# An antibody Fv against a SiaC family protein

The target is a SiaC family regulatory phosphoprotein domain-containing protein from Bacteroidota. The site consists mostly of helical surface, bordered by loops.

Target sequence: MEKHVIQEELKNCPGIVYYPDTNQLELVGRSIPENPELIFRRLDEWITLHFEKNKALNINIQLEYINSGSSKYLYEILKRLTGFGRSGNDVKMKWLYEEDDEAMLELGEHYRDTAGIPLQIEMIV

Starting Fv: VH: QVQLVQSGAEVKKPGASVKVSCKASGYTFTSYYIHWVRQAPGQGLEWMGYIYAGNGKIKYNEKFKGKATMTSDTSASTAYMELSSLRSDDTAVYYCARPGFPFTRALAYWGQGTTVTVSS VL: DIVMTQSPSTLSASVGDRVTITCKASQSIYTGLAWYQQKPGKAPKLLISDASNLQSGVPSRFSGSGSGTEFTLTISSLQPDDFATYFCQQVYSSRYTFGQGTKLEIK

Folding the sequences together gives this model.
């Protein structure tokens, strides 16, 4: 099945792509957009539609950098996905960080610890 | 409504230690990092490290390893920083500070500062 | 550690002047930069986060720009309340570093 591009990856905008064959949503790249609300609202709307017809989602998050404006919106997305998981859906979330990227590791740990967000935090080499 | 209130000024002799407190109110203490920043007289700001109140995770600026010890007491919503083996060049104002949101890094809220004077 | 270098160290200006303060990072920090204002005897006050995001309650005459290694803080029309010391800080890495400060004095 053909992938669905929610957000095209650009220099300062994260790529957000859904792969139906593996039921996998990927969030990759840099999140320093001028209008983070627009990008993350688009993702939030997609998540709503996805769970109208589906009971599962796998999400991988692999960010090189994320600014404070974006990290606030990402938190709301992860919190909403956690809520779907608690309502009986099969939601799996991975936080992928580069070796030596202490800032991204800490952010993933902070999300996991603060709201009980079930992130599986994995180092990539 | 967010407040960070620090303990009062201290005058110490070389070789002594001092423990500065930073009492937090108006927010969920365990959801935020508390940073410590020092400013020597007439000088700029130096980041000393942070403690995550939720699990006690600490990162020190290498310059202050062995000098500073950061702790927190979640029941009292208070962060502490102890400076040991004080020298005259430890004379400074010490600030605690907190990000604006749990997942941001710029320091939006600051304590009033605690002046530590080390003199013989 | 990422070294933050501000220029100038001291700036003399008059009320109504447009002033700019620069901050250079020793490596790319993307937009992970904050600007602070500090008055004598007071704690620093956050003015700008993410290089260009003005904090609530900060006058619109303040603006920030830049990305990568070079950043500016601009005050478009200097007011008496703006005479202070200004610091940049990188918040890209978990070992946060400040610039050495720029003292803005009345001419």
């Amino acid at each position: 099945m053909e992938k669905h591009v929610i957000q095209e990856e650009l220099k300062n905008c994260p790529g957000i792509v859904y792969y139906p064959d593996t039921n996998q949503l990927e969030l990759v790249g840099r999140s320093i957009p001028e209008n983070p609300e627009l990008i993350f609202r688009r993702l939030d709307e997609w998540i709503t539609l996805h769970f109208e017809k589906n009971k599962a989602l796998n999400i991988n998050i692999q960010l090189e950098y994320i600014n404070s404006g974006s990290s606030k919106y990402l938190y709301e997305i992860l919190k909403r996905l956690t809520g779907f998981g608690r309502s009986g859906n099969d939601v799996k979330m991975k936080w992928l960080y580069e070796e030596d990227d202490e800032a991204m590791l800490e952010l993933g740990e902070h999300y996991r610890d603060t709201a009980g967000i079930p992130l599986q935090i994995e180092m990539i080499v | 409504q967010v407040q960070l209130v620090q303990s009062g000024a201290e005058v110490k002799k070389p070789g002594a230690s001092v423990k500065v407190s930073c009492k937090a109110s108006g927010y969920t203490f365990t959801s935020y990092y508390i940073h410590w920043v020092r400013q020597a007289p007439g000088q700029g700001l130096e980041w000393m490290g942070y403690i995550y109140a939720g699990n006690g995770k600490i990162k020190y600026n290498e310059k202050f390893k062995g000098k500073a010890t950061m702790t927190s007491d979640t029941s009292a919503s208070t962060a502490y920083m102890e400076l040991s083996s004080l020298r005259s060049d430890d004379t400074a104002v010490y600030y605690c500070a907190r990000p604006g949101f749990p997942f941001t890094r710029a320091l939006a809220y600051w304590g009033q500062g605690t002046t530590v004077t080390v003199s013989s | 550690d990422i070294v933050m270098t501000q220029s100038p160290s001291t700036l003399s200006a008059s009320v109504g002047d447009r002033v700019t303060i620069t901050c250079k990072a020793s490596q790319s920090i993307y937009t992970g930069l904050a600007w602070y204002q500090q008055k004598p005897g007071k704690a620093p006050k956050l003015l700008i986060s993410d290089a260009s995001n003005l904090q609530s309650g900060v006058p619109s005459r303040f603006s920030g720009s830049g990305s990568g290694t070079e950043f500016t803080l601009t005050i478009s029309s200097l007011q008496p309340d703006d005479f202070a010391t200004y610091f940049c800080q990188q918040v890209y890495s978990s070992r946060y570093t400040f610039g050495q400060g720029t003292k803005l004095e009345i001419k």

The target's loops contribute Arg30, Ile32, Glu64, Tyr65 and Asn67, while its helices contribute residues from Ser68 to Tyr75 and from Glu102 to Thr114. Antibody residues are marked HC for the heavy chain or LC for the light chain, and are numbered sequentially along each. All structures here are computed rather than measured, as is every judgement that a replacement strengthens, weakens or maintains binding. Each variant is made from the best design so far and compared with it.

## CDR-L1 and the tip of CDR-H3

Is there any binding penalty from LC Gly32→Val?

Prediction: Yes, a large one. In the starting design, the backbone of LC Gly32 hydrogen-bonds to target Tyr65. With valine, the complex cannot be placed reliably, so there are no new contacts to inspect. A plausible reading is that CDR-L1 approaches the target too closely here to accommodate a branched side chain, or needs a backbone shape that favours glycine. Glycine stays.

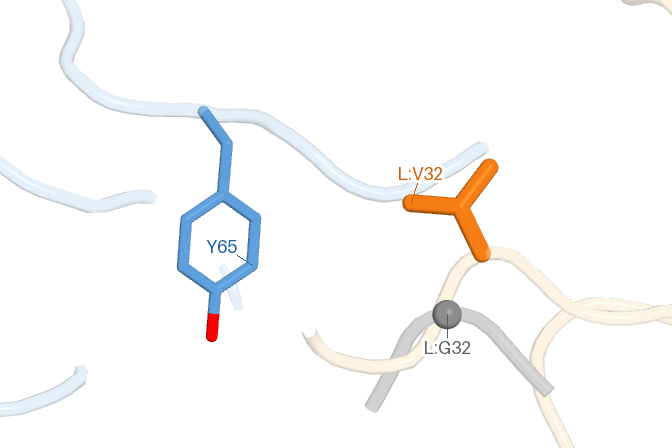
LC Gly32→Val near target Tyr65, with the old side chain in gray, the new one in orange and the target in blue. These views use one predicted model apiece and draw its polar contacts as dashes; the text counts only contacts that most of the models share.

What verdict would you give HC Phe103→Asn for binding the target?

Prediction: Very unfavourable; computed binding falls sharply. HC Phe103, in CDR-H3, rests against target Tyr75, Leu107, His110 and Tyr111, and its backbone hydrogen-bonds to target Ser71. The asparagine variant yields no trustworthy binding arrangement. A small, polar amide probably cannot substitute for a ring among these mostly aromatic and hydrophobic neighbours, and phenylalanine is retained.

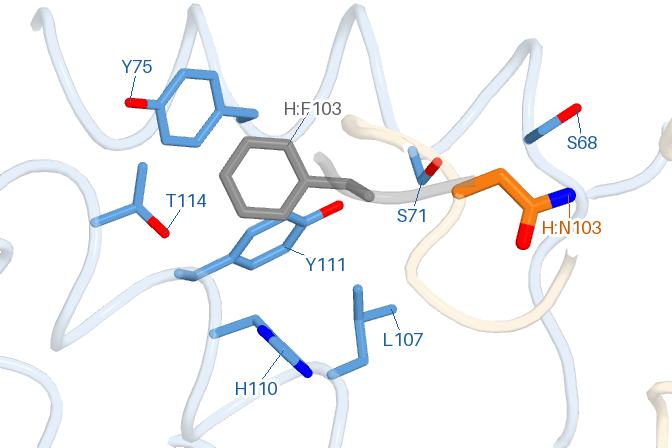
HC Phe103→Asn with target Ser71, Tyr75, Leu107, His110 and Tyr111.

## The light chain around target Asn67

Tighter or looser binding after LC Asp50→Ser?

Prediction: Looser. LC Asp50, in CDR-L2, lies against target Asn67 and Ser68, hydrogen-bonding to both the backbone and the side chain of the latter. Serine keeps only the side-chain bond. Elsewhere, HC Thr104 loses contact with target Ser68, although LC Thr31 gains a hydrogen bond to target Tyr65. Aspartate stays, its longer carboxylate apparently better at reaching the backbone where the target helix begins.

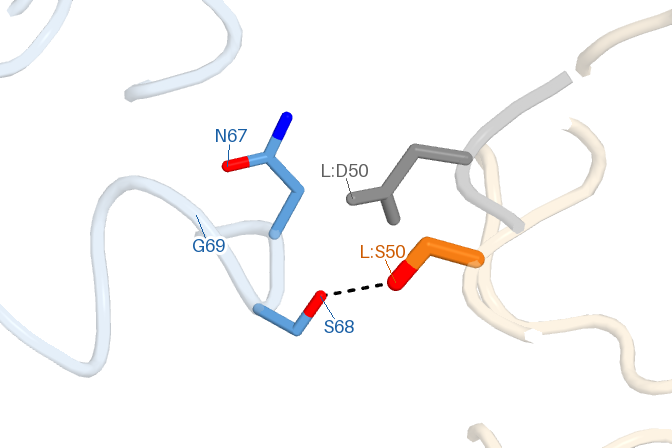
LC Asp50→Ser beside target Asn67, Ser68 and Gly69.

Is binding to the target lower or higher after LC Thr31→Asp?

Prediction: Higher. LC Thr31, in CDR-L1, touches only target Ile32. Aspartate preserves that contact, reaches target Asn67, and hydrogen-bonds to both it and target Tyr65. The carboxylate likely helps by accepting bonds from donors that threonine leaves unused. This replacement is carried forward.

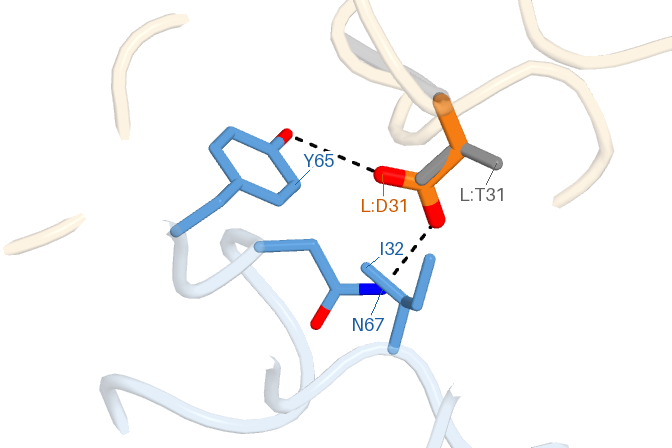
LC Thr31→Asp with target Ile32, Tyr65 and Asn67.

## Along the target helix from Glu102 to Thr114

Is binding enhanced in the LC Ser94→Arg variant?

Prediction: No, it is diminished. LC Ser94, in CDR-L3, hydrogen-bonds to target Glu102. Arginine instead extends to target Glu106 and His110, hydrogen-bonding to the histidine. HC Phe103 gains contact with target Thr114, but LC Tyr30 parts from target Ile32 and LC Asp50 loses a hydrogen bond to target Ser68. A positive charge looks attractive beside this acidic helix, yet no salt bridge forms, and the extra length may disturb the seating of the light chain. Serine remains.

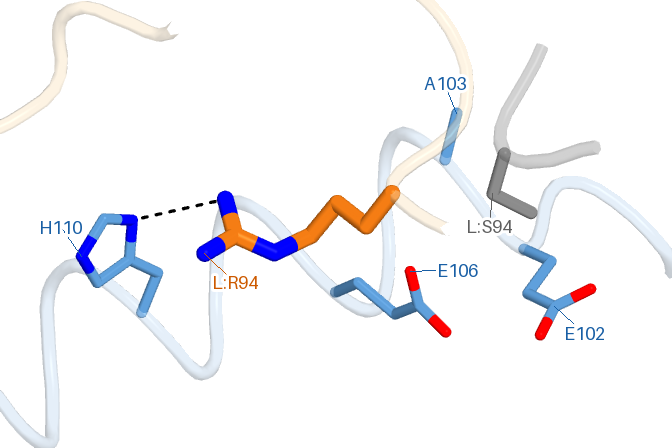
LC Ser94→Arg alongside target Glu102, Ala103, Glu106 and His110.

Does HC Ser31→Phe carry a binding penalty?

Prediction: No, it brings a bonus. The backbone at this CDR-H1 position hydrogen-bonds to target His110 with either residue, and the new ring also lies against target Thr114. That threonine gains a hydrogen bond from HC Tyr52 and contact with HC Phe103 as well. Fuller coverage of this end of the helix seems to outweigh a lost hydrogen bond between LC Asp50 and target Ser68. HC Phe31 joins LC Asp31 in the best design so far.

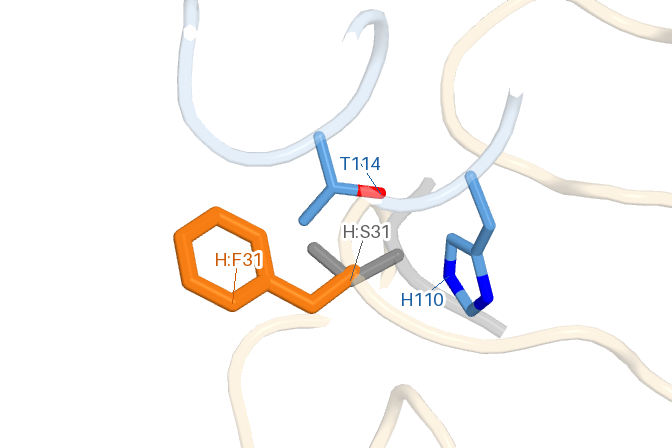
HC Ser31→Phe next to target His110 and Thr114.

## CDR-H3 and its neighbouring loops

How would you judge HC Thr104→Gly for binding?

Prediction: Neutral; modelled binding is about flat. HC Thr104 leans on target Ser68 and Lys72, whereas glycine only grazes target Ser68 and Ser71. Either the threonine contacts contribute little or added backbone freedom offsets their loss. The variant is not adopted.

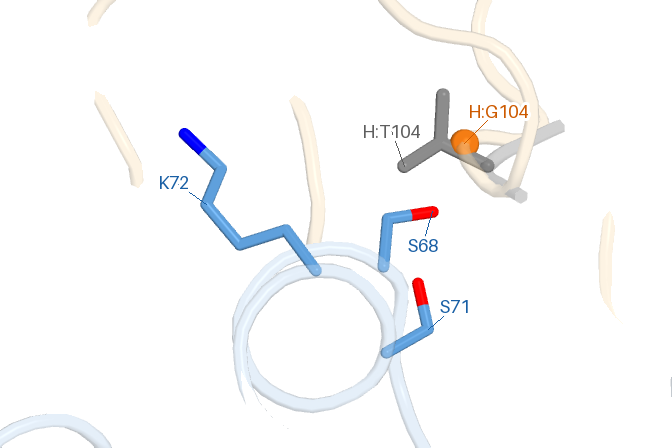
HC Thr104→Gly with target Ser68, Ser71 and Lys72.

Does the Fv hold more tightly or more loosely after HC Phe103→Gln?

Prediction: More loosely. Glutamine still touches target Ser71, Tyr75 and Tyr111, but gives up the backbone hydrogen bond and the ring's contacts with target Leu107, His110 and Thr114. HC Tyr52 and HC Asn55 also lose their hold on the helix, and gains by HC Tyr50, HC Pro102 and LC Asp50 do not compensate. Glutamine's greater length may explain why it costs less than asparagine, but neither amide appears to fill the space as the ring does. Phenylalanine stays.

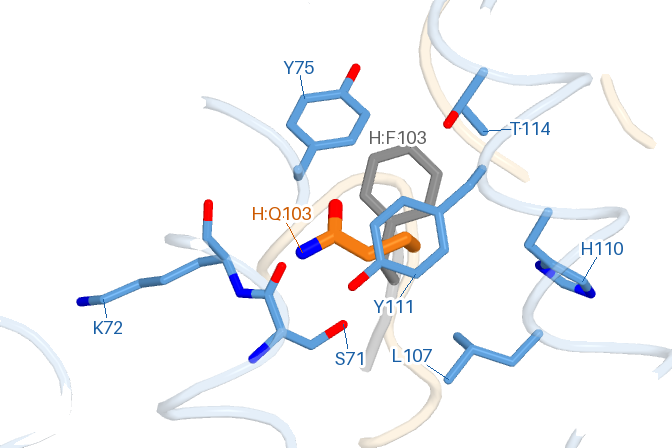
HC Phe103→Gln among target Ser71, Tyr75, Leu107, His110, Tyr111 and Thr114.

Is binding lower or higher after HC Thr104→Gly/LC Tyr92→Lys?

Prediction: Higher. Glycine again trades threonine's packing for a faint touch on target Ser68 and Ser71, and HC Phe101 now settles against target Ser68. In CDR-L3, LC Lys92 lies against target Tyr65, as its predecessor does. Because the glycine replacement alone is neutral in the same background, the gain probably comes from lysine or from the pairing, though the contacts do not reveal how. Both replacements are carried forward.

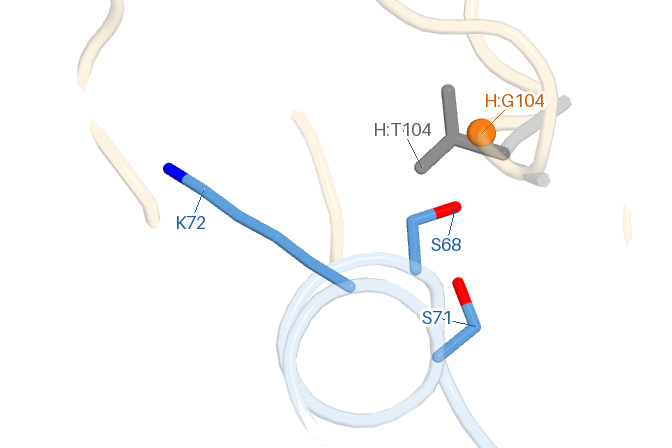
HC Thr104→Gly, from the paired variant, near target Ser68, Ser71 and Lys72.

Does the HC Tyr50→Phe/HC Phe103→Ile variant enhance binding?

Prediction: No, it diminishes it. Removing the hydroxyl of HC Tyr50, in CDR-H2, reduces a hydrogen bond with target Glu106 to a marginal contact. HC Ile103 meets target Ser71, Tyr75, His110 and Tyr111, but misses target Leu107 and Thr114 and lacks the backbone bond. HC Phe31 also disengages, and HC Tyr52 exchanges its hydrogen bond to target Thr114 for simple packing. Either replacement could be responsible, and neither is kept.

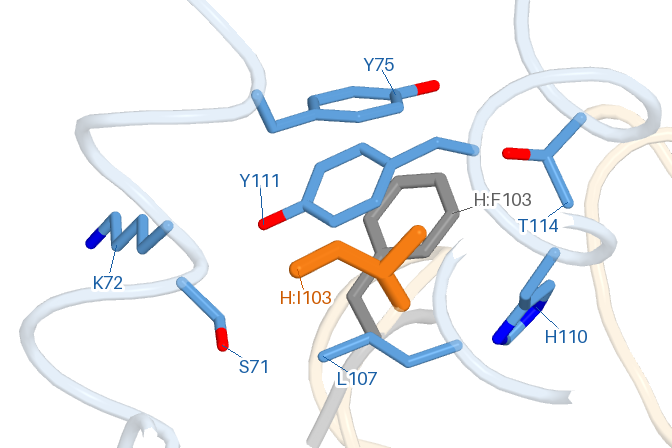
HC Phe103→Ile with target Ser71, Tyr75, Leu107, His110, Tyr111 and Thr114.

Any cost to binding from HC Ala106→Gln?

Prediction: Essentially none, and no bonus either. HC Ala106, in CDR-H3, has no consistent contact with the target. Glutamine hydrogen-bonds to target Ser68, while LC Ser94 gains packing against target Ala103. The new bond may only repay the cost of ordering a flexible side chain and stripping away its water. Alanine remains.

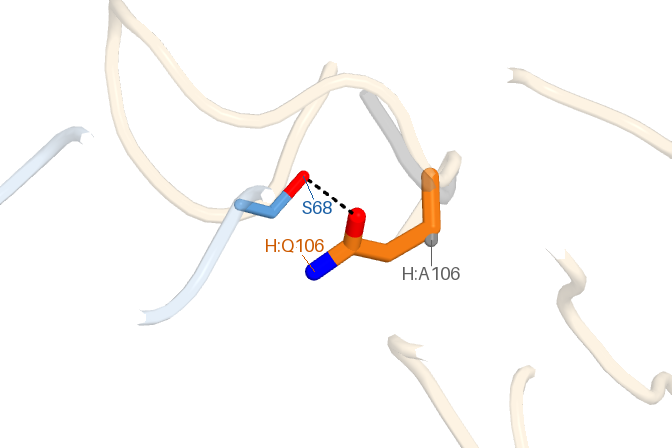
HC Ala106→Gln beside target Ser68.

## CDR-L3 and CDR-H2

What is your verdict on LC Ser94→Phe?

Prediction: Unfavourable; expected binding goes down. In the best design so far, LC Ser94 hydrogen-bonds to target Glu106 and to the backbone of target Ala103. Phenylalanine makes neither bond and merely brushes target Glu102, although HC Tyr50 gains packing against target Glu106. Together with the arginine variant, this suggests a position suited to a small, polar side chain. Serine is retained.

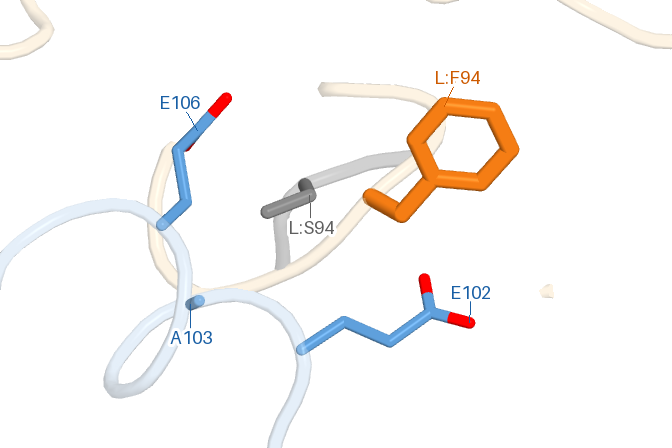
LC Ser94→Phe with target Glu102, Ala103 and Glu106.

Tighter or looser after LC Lys92→Trp?

Prediction: Much looser. Both side chains rest against target Tyr65, so the contacts leave the drop unexplained. The bulky indole may fit poorly, or the positive charge may matter, and either would agree with the result of the pair that introduces this lysine. Lysine stays.

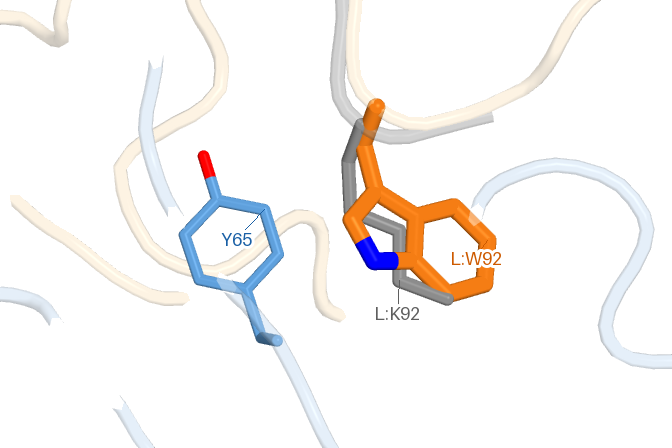
LC Lys92→Trp next to target Tyr65.

Is the Fv's binding lower or higher after HC Tyr52→Asn?

Prediction: Neither; it is essentially the same. HC Tyr52, in CDR-H2, lies against target His110 and hydrogen-bonds to target Thr114, whereas asparagine hydrogen-bonds to the histidine. HC Asn55 and HC Lys57 gain packing against target Asp113 and Glu106 respectively, while HC Phe103 loses touch with target Thr114. The exchanges appear to balance, and tyrosine is kept.

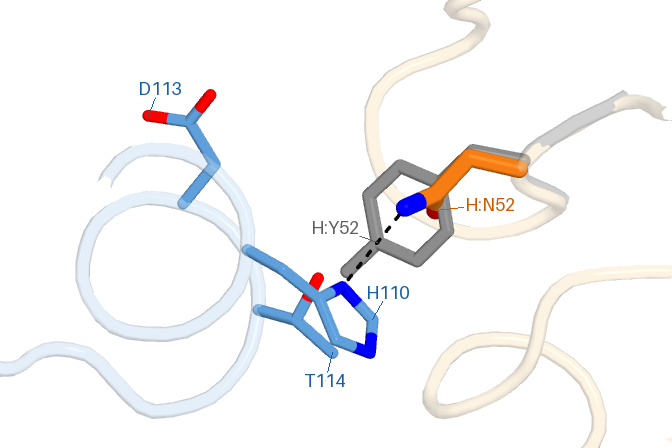
HC Tyr52→Asn near target His110, Asp113 and Thr114.

## The whole interface

The best design overall carries HC Ser31→Phe/HC Thr104→Gly/LC Thr31→Asp/LC Tyr92→Lys. It is predicted to bind far better than the starting Fv, and its interface is modelled with confidence.

Final Fv: VH: QVQLVQSGAEVKKPGASVKVSCKASGYTFTFYYIHWVRQAPGQGLEWMGYIYAGNGKIKYNEKFKGKATMTSDTSASTAYMELSSLRSDDTAVYYCARPGFPFGRALAYWGQGTTVTVSS VL: DIVMTQSPSTLSASVGDRVTITCKASQSIYDGLAWYQQKPGKAPKLLISDASNLQSGVPSRFSGSGSGTEFTLTISSLQPDDFATYFCQQVKSSRYTFGQGTKLEIK

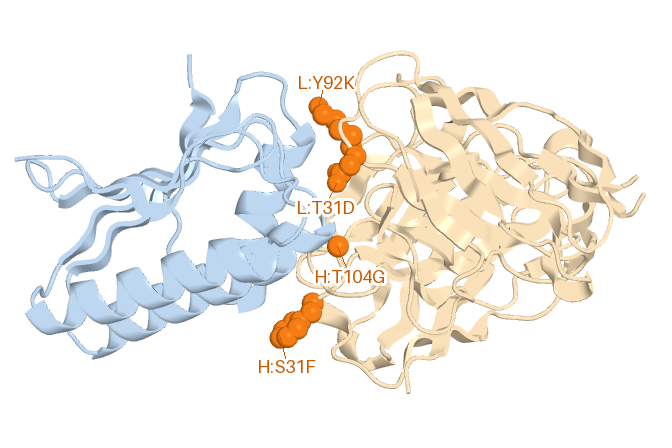
The final complex, with the target in pale blue, the Fv in pale orange and side chains that differ from the start as orange spheres.

On the target's helices, the predictions favour phenylalanine at HC 103, set among target Tyr75, Leu107, His110 and Tyr111, and another at HC 31 covering target Thr114. The acidic stretch suits a small hydrogen-bonding residue at LC 94. In the final model it also forms salt bridges with HC Lys57, HC Lys59 and LC Arg95, although no variant tests these.

Around target Tyr65, Asn67 and Ser68, the predictions favour aspartates at LC 31 and LC 50, glycine at LC 32, and lysine at LC 92, at least alongside HC Gly104. HC 52, HC 104 and HC 106 each tolerate the single replacement tried, so gaining or losing a contact need not shift predicted binding. The changes to avoid are a polar amide at HC 103, a shortened side chain at LC 50, and added bulk at LC 32, LC 92 or LC 94.